Scientist: The target is glutaredoxin from Chlorovirus: MSFKLFVRPGCPYSTKAKRELTKHGKKYISVSCKDVDDLKAKLKEHKLRIPKVLTFPRVYNGSRLIGGCDDLVKHLRK

The starting antibody Fv is: VH: QVQLVQSGAEVKKPGASVKVSCKAFGYKFTDYEIHWVRQAPGQGLEWVGWIFVANGLTRYAQKFQGRVTMTRDTSISTAYMELSRLRSDDTAVYYCAREDVFKIMGLDSWGQGTMVTVSS VL: DIQMTQSPSSVSASVGDRVTIACQASQYISFLLNWYQQRPGKAPQLLIYAMSKLASGVPSRFSGSGSGTDFTLTINSLQPEDFATYYCQQDISIYLTFGGGTKLEIK

Backbone model:
């Protein structure tokens, strides 16, 4: 399974999420989004469900929503 | 209050190993990484590596790869750094420092340092 | 590795002066730049994190700014206790690196 990160340039926790995946040796694809509308468009392009919470970053493992940066860290510490 | 307390100074001969401990007080040990940073006499700070306390994952600076091992014992809130095949240019103060795994905070608490002297 | 270059390597200033210290990264590090103060004989202490945020207990005379690769630490109204060495450190790579340090001497 490969991680997909939907990120906004300059977002602190988008940057942190990339670092945490790299620290844990996880491969990922990073998708840059201009804003929430672009996030929705990019999620549709990648055939992923649009989540209730539309903040950056949004992190998926395959088709499964992990959540934001905090959720990713909780996922990786297991 | 947050505190990192390191083991005492060590004097070693070239070729020996040293193991430095770093005991954490006053916070949830598993919510932090522990970094090791050294400083040779009169010199700047040099990062050695880190350990992700919750799962034991480590990363080391390239120059120490193969000579350094970082471990932890969560039952006693203690991190360790072991450096092997010591050389005279390993003489330095070795610091442990913590980094929050959830927040972007930098190395927000440091141990007092452990002087390791390597001399023939 | 990301190289961190500090300038100047040392600076002399008087109490009350405004001092600036520069730090350059060899590649883009976003805002993930930290500053540490090390007083003689002491462990380093976090001064500024995330480029511009003051660590707990740090006086407001300290400030940080920058953009991507070029960063500045500013001390307004220099005090005698500010005699120390200052280090920048990038936090974007999983392999942390520090600048070479800037020694601030009080006249």
């Amino acid at each position: 399974m490969s991680f997909k990160l939907f990120v906004r340039p300059g977002c602190p926790y988008s940057t942190k999420a990339k670092r945490e995946l790299t620290k844990h040796g996880k491969k990922y694809i990073s998708v840059s989004c201009k804003d929430v509308d672009d996030l929705k468009a990019k999620l549709k392009e990648h055939k992923l469900r649009i989540p209730k919470v539309l903040t950056f970053p949004r992190v998926y493992n395959g088709s499964r929503l992990i959540g934001g940066c905090d959720d990713l860290v909780k996922h990786l510490r297991k | 209050q947050v505190q990192l307390v390191q083991s005492g100074a060590e004097v070693k001969k070239p070729g020996a190993s040293v193991k430095v401990s770093c005991k954490a007080f006053g916070y949830k040990f598993t919510d932090y990484e522990i970094h090791w940073v050294r400083q040779a006499p009169g010199q700047g700070l040099e990062w050695v590596g880190w350990i992700f306390v919750a799962n034991g994952l480590t990363r080391y600076a390239q120059k120490f790869q193969g000579r350094v091992t970082m471990t932890r014992d969560t039952s006693i809130s203690t991190a360790y750094m072991e450096l092997s095949r010591l050389r005279s240019d390993d003489t330095a103060v070795y610091y442990c420092a913590r980094e929050d795994v959830f927040k972007i905070m930098g190395l927000d608490s440091w141990g007092q340092g452990t002087m390791v002297t390597v001399s023939s | 590795d990301i190289q961190m270059t500090q300038s100047p390597s040392s600076v002399s200033a008087s109490v009350g002066d405004r001092v600036t210290i520069a730090c350059q990264a060899s590649q883009y590090i976003s805002f993930l730049l930290n500053w540490y103060q090390q007083r003689p004989g002491k462990a380093p202490q976090l001064l500024i994190y995330a480029m511009s945020k003051l660590a707990s207990g740090v006086p407001s005379r300290f400030s940080g700014s920058g953009s991507g690769t070029d960063f500045t630490l500013t001390i307004n109204s220099l005090q005698p206790e500010d005699f120390a060495t200052y280090y920048c450190q990038q936090d974007i790579s999983i392999y942390l690196t520090f600048g070479g340090g800037t020694k601030l001497e009080i006249k």

All the structures and outcomes here are computed predictions, untested by experiment.

The first candidate is L:L32I, with L: and H: marking the binder's light and heavy chains, target residues unprefixed, and each chain numbered sequentially. The leucine, in CDR-L1, rests against T15. True or false: this variant is predicted to outperform the starting design.

Colleague: False, it is predicted to underperform. It yields no reliable pose, so contacts can't tell us why. The leucine stays.

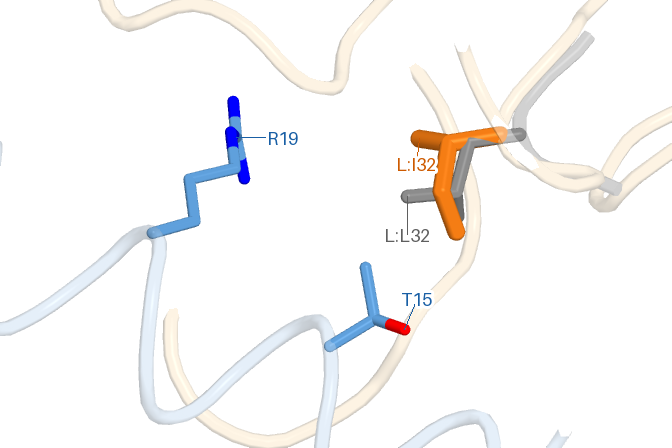
L:L32I, with the old side chain in gray, the new one in orange, and target residues T15 and R19 in blue. The close-ups each come from a single predicted structure, whose polar contacts are dashed; only those that persist from model to model count as bonds in the text.

Scientist: H:F102, in CDR-H3, lies against the helical residues D70, V73 and K74. Would H:F102P be worth keeping?

Colleague: No, predicted binding declines sharply, and the pose is uncertain. Proline probably can't cover the surface that the phenyl ring does, and it may also constrain the loop.

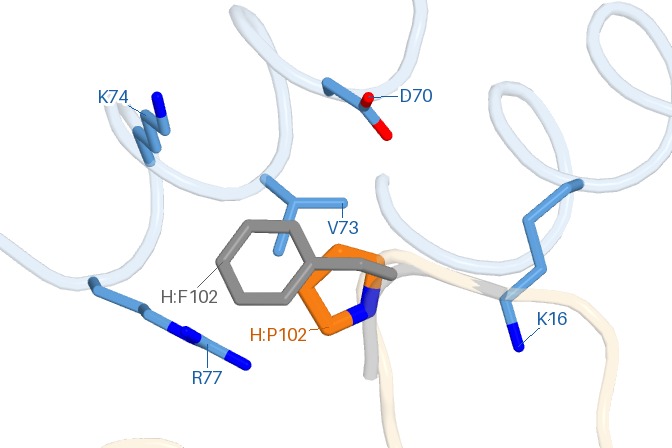
H:F102P with target residues K16, D70, V73, K74 and R77.

Scientist: Take H:D31E, H:F102D and L:I92Q together. H:D31 forms a salt bridge with R77, and H:F102 covers the patch around V73. L:I92 touches T15 and hydrogen-bonds to R19 through its backbone. Is this candidate a weaker or stronger partner?

Colleague: Much weaker, the prediction says, with no dependable pose. Aspartate near D70 could bring repulsion as well as losing the ring's contact, but the blame can't be assigned to one swap.

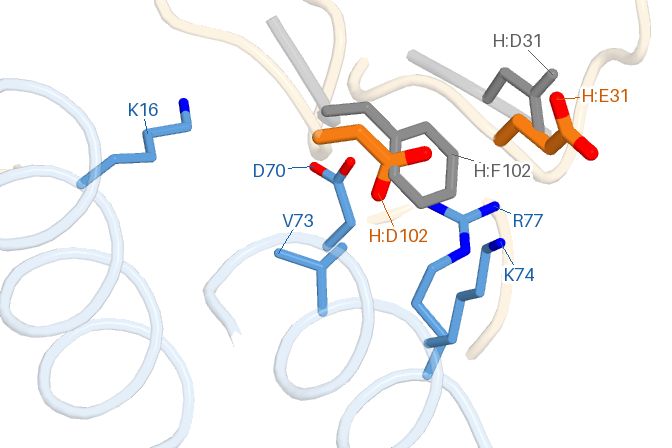
H:F102D and H:D31E with target residues K16, D70, V73, K74 and R77.

Scientist: Consider L:D91T. This CDR-L3 aspartate holds R19 through a salt bridge and a backbone hydrogen bond. Does the swap raise, lower or preserve predicted binding?

Colleague: It lowers it greatly. The modelled placement is too uncertain to read, but threonine has no charge to pair with arginine, which is a plausible cause. We still have the starting design.

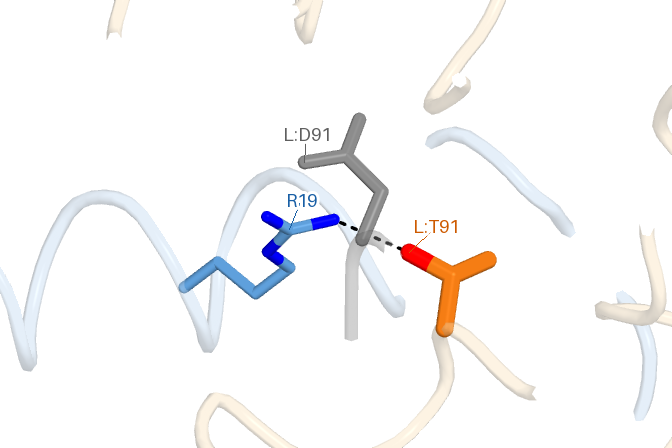
L:D91T with target residue R19.

Scientist: H:F52, in CDR-H2, leans on H24 and R77. Could H:F52I boost the expected affinity?

Colleague: Yes, the predicted gain is large, and this becomes the best design so far. Yet isoleucine only grazes H24 and R77, so the contacts don't explain the gain. Its compact shape may let the surrounding residues settle better against the target.

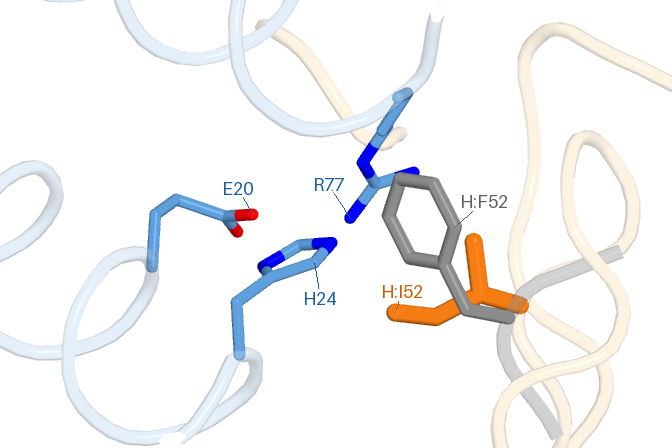
H:F52I with target residues E20, H24 and R77.

Scientist: Then take H:I52L, replacing that light touch on H24 and R77. True or false: it would outperform the best design so far.

Colleague: False, it is predicted to do far worse, although leucine sits against H24. The two side chains are isomers, so shape probably matters more than size here. Isoleucine branches right next to the backbone, which neither leucine nor phenylalanine does.

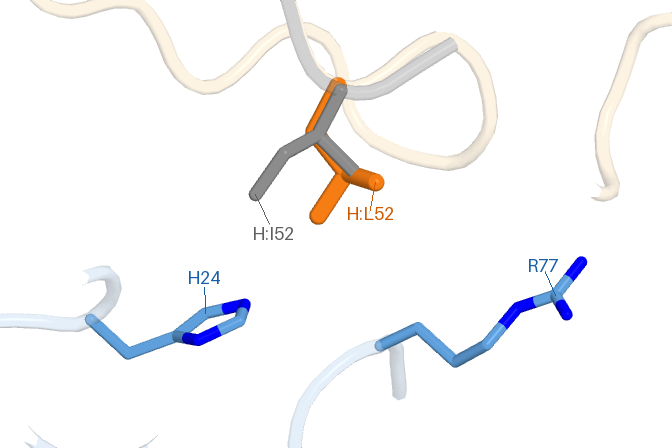
H:I52L with target residues H24 and R77.

Scientist: H:E33, in CDR-H1, lies along K23 and forms a salt bridge with it, but is also close to the negatively charged E20. Would H:E33D be worth keeping?

Colleague: Yes, predicted binding improves, and the swap is carried forward. Aspartate bridges both K23 and R77, and H:I52 now reaches K23, though H:R59 loses its hydrogen bond to the K23 backbone. The shorter acid seems to keep the attraction while staying clear of E20.

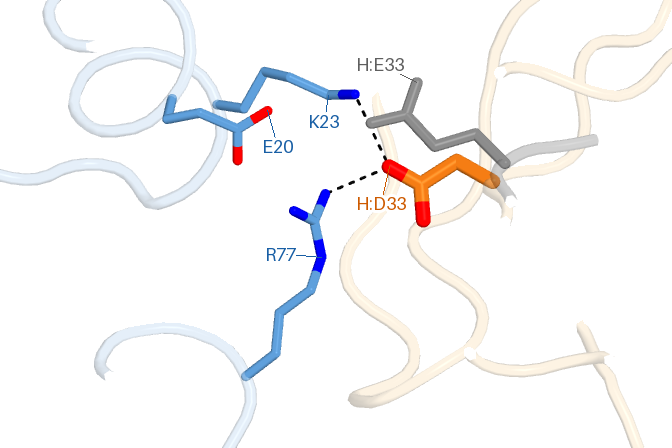
H:E33D with target residues E20, K23 and R77.

Scientist: The next candidate combines H:I104L, L:F31L and L:L32F. At present H:I104 touches P12 and K16, L:F31 touches P12, and L:L32 touches T15. Is it a weaker or stronger partner?

Colleague: Stronger, by prediction, so all three join the best design so far. H:L104 adds Y13 to the earlier contacts, L:L31 still meets P12, and L:F32 spans P12 and T15. Fuller nonpolar coverage of this helix may be the reason, though no single swap can take the credit.

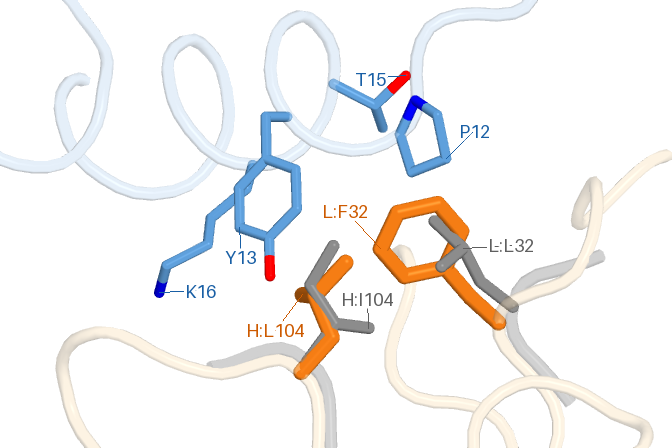
H:I104L and L:L32F with target residues P12, Y13, T15 and K16.

Scientist: Consider H:L104E, where the leucine nestles against P12, Y13 and K16. Does it raise, lower or preserve binding?

Colleague: It lowers predicted binding. Glutamate keeps K16 and gains a salt bridge to R19, and the H:F102 backbone gains a hydrogen bond to K16. But the glutamate misses P12 and Y13, and H:I52 leaves R77. The new polar contacts apparently don't repay the lost packing.

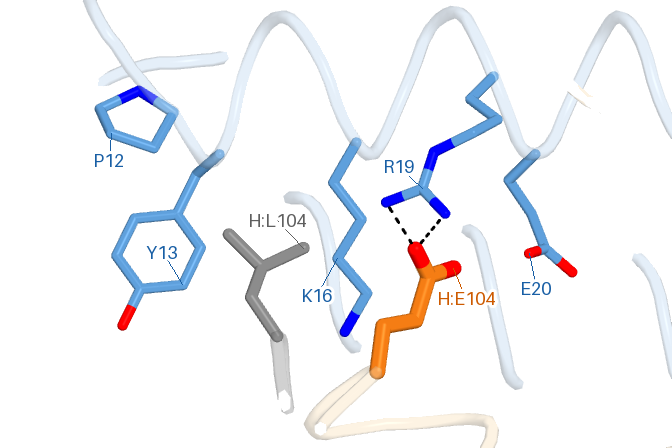
H:L104E with target residues P12, Y13, K16, R19 and E20.

Scientist: L:F32 covers P12 and T15. Could adding a hydroxyl, with L:F32Y, boost affinity?

Colleague: No, it is expected to reduce it. Tyrosine touches T15 and hydrogen-bonds to it, but lets go of P12. L:L31 also loses P12, H:L104 loses Y13, and H:I52 loses R77. Accommodating the hydroxyl may shift the binder enough to loosen these contacts.

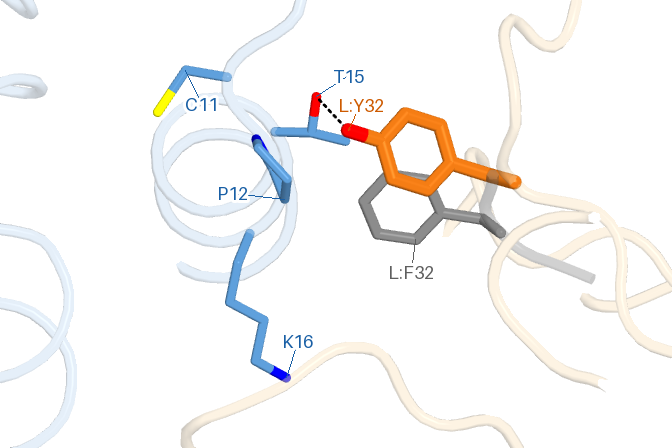
L:F32Y with target residues C11, P12, T15 and K16.

Scientist: Now take H:N55W, H:L104V and L:I94N. H:N55 hydrogen-bonds to H24, H:L104 meets P12, Y13 and K16, and L:I94 rests on T22 and K23. True or false: this candidate would outperform the best design so far.

Colleague: False, it is predicted to fall far short. Tryptophan loses the hydrogen bond and only brushes H24 and L76, while L:N94 keeps K23 but not T22. Valine retains the leucine's partners. Elsewhere, H:I52 loses R77 and the H:K103 backbone bonds to K16. The lost contacts are plausible causes, but the swaps' effects can't be separated.

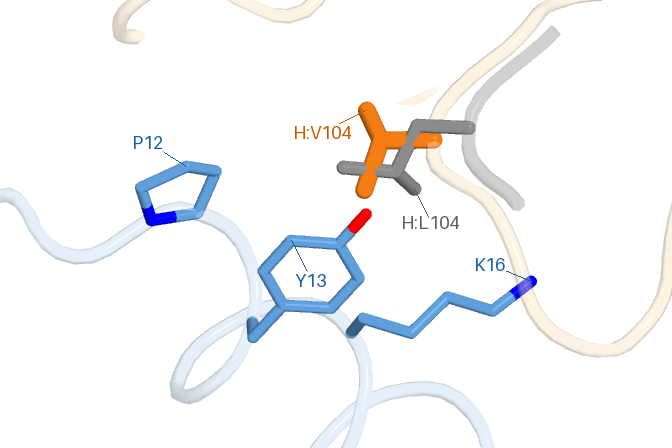
H:L104V with target residues P12, Y13 and K16.

Scientist: In the best design so far, H:I52 fits against K23, H24 and R77. Would H:I52Y be worth adopting?

Colleague: No, computed binding declines steeply. Tyrosine touches H24 and R77 but not K23. R77 trades its salt bridge with H:D33 for one with H:D31 and loses contact with H:V101, while H:R59 regains its bond to the K23 backbone. A ring seems to rearrange this area, consistent with phenylalanine also trailing isoleucine.

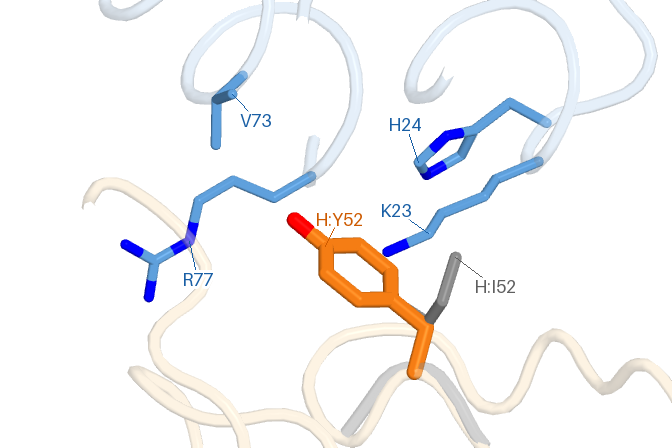
H:I52Y with target residues K23, H24, V73 and R77.

Scientist: H:F102P comes up again, now in the improved design, where the ring still lies across D70, V73 and K74. Is the variant a weaker or stronger partner?

Colleague: Weaker, as modelled. Proline makes only glancing contact with K16 and D70. The H:K103 backbone bonds to K16, but H:E99 comes near the like-charged E20, H:I52 loses R77, and H:N55 loses its bond to H24. The ring may help seat the whole binder.

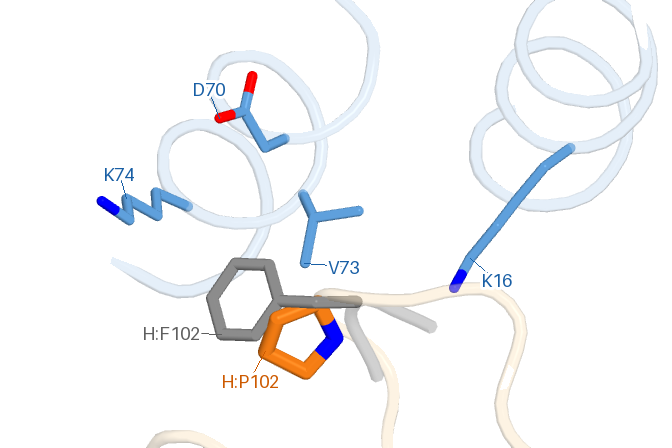
H:F102P with target residues K16, D70, V73 and K74.

Scientist: Consider the reversal H:D33E, where aspartate pairs with K23 and R77. Does it raise, lower or preserve binding?

Colleague: It lowers it in the prediction. Glutamate keeps both salt bridges and lies along K23, but it is close to E20 again, and H:I52 loses K23. This suggests that aspartate's advantage lies in avoiding repulsion and leaving room for its neighbour.

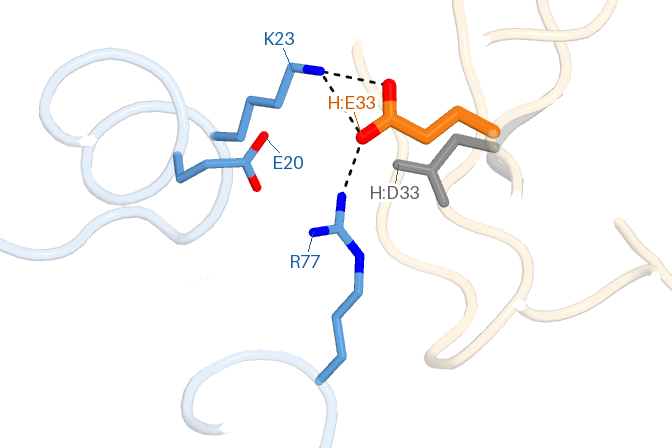
H:D33E with target residues E20, K23 and R77.

Scientist: L:L96, in CDR-L3, has no consistent contact with the target. Could L:L96Y boost affinity?

Colleague: No, predicted binding stays about level, so leucine remains. Tyrosine just reaches R19 and K23, while K23 loses its salt bridge with H:D33 and its contact with H:I52. The gains and losses may cancel.

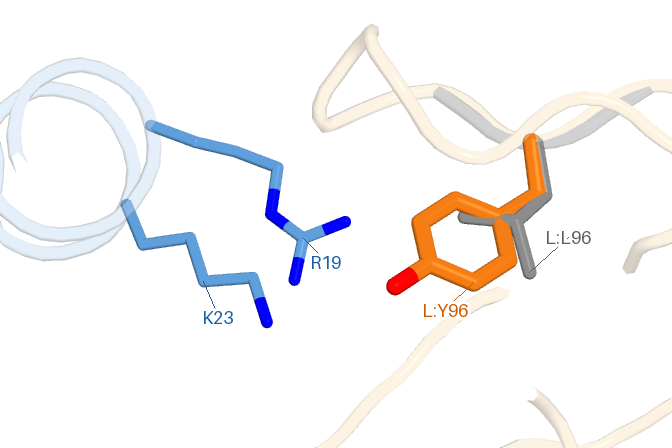
L:L96Y with target residues R19 and K23.

Scientist: H:F102R puts a positive charge where the ring meets D70, V73 and K74. True or false: it would outperform the best design so far.

Colleague: False, it is expected to underperform. Arginine skims Y13, K16, D70 and V73 without forming a salt bridge. As with proline, H:E99 approaches E20 and the H:K103 backbone bonds to K16. Despite its charged residues, this patch seems to prefer a broad nonpolar face.

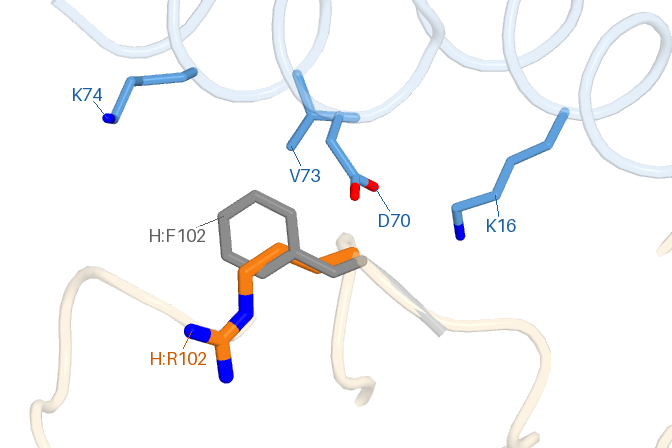
H:F102R with target residues K16, D70, V73 and K74.

Scientist: Which design comes out best overall?

Colleague: The one carrying H:E33D, H:F52I, H:I104L, L:F31L and L:L32F. It is predicted to bind far better than the start, with a confidently modelled interface. Its sequence is: VH: QVQLVQSGAEVKKPGASVKVSCKAFGYKFTDYDIHWVRQAPGQGLEWVGWIIVANGLTRYAQKFQGRVTMTRDTSISTAYMELSRLRSDDTAVYYCAREDVFKLMGLDSWGQGTMVTVSS VL: DIQMTQSPSSVSASVGDRVTIACQASQYISLFLNWYQQRPGKAPQLLIYAMSKLASGVPSRFSGSGSGTDFTLTINSLQPEDFATYYCQQDISIYLTFGGGTKLEIK

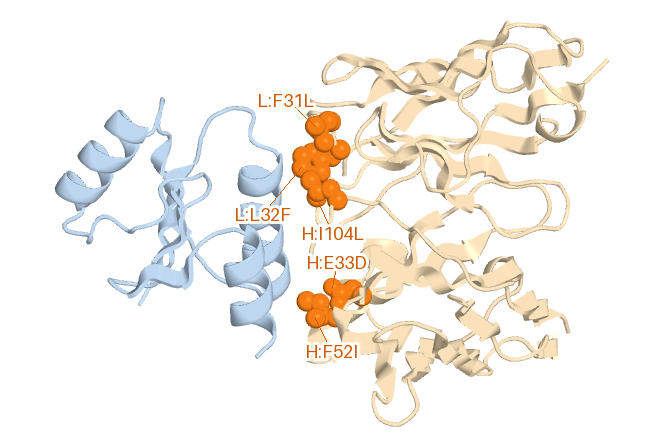
The final complex, with the target in pale blue, the binder in pale orange, and side chains that differ from the start as orange spheres.

Scientist: What does this target want from a binder?

Colleague: The predictions favor closely fitted nonpolar side chains against its helices. That means isoleucine at H:52 against K23, H24 and R77, and phenylalanine at H:102 over D70, V73 and K74. Around P12, Y13, T15 and K16, they favor H:L104, L:L31 and L:F32 as a group.

They also favor well-placed acids: a short one at H:33 between K23 and R77, and aspartate at L:91 beside R19. In the final model, L:D91 holds R19 through its backbone, while H:E99 forms salt bridges with R19 and K23. H:N55 and L:I94 look worth retaining, though they were only changed in combination.

The predictions argue against leucine or an aromatic ring at H:52, a longer acid near E20, and giving up the ring at H:102. They also disfavor trading nonpolar contact around P12 for a new salt bridge or hydrogen bond.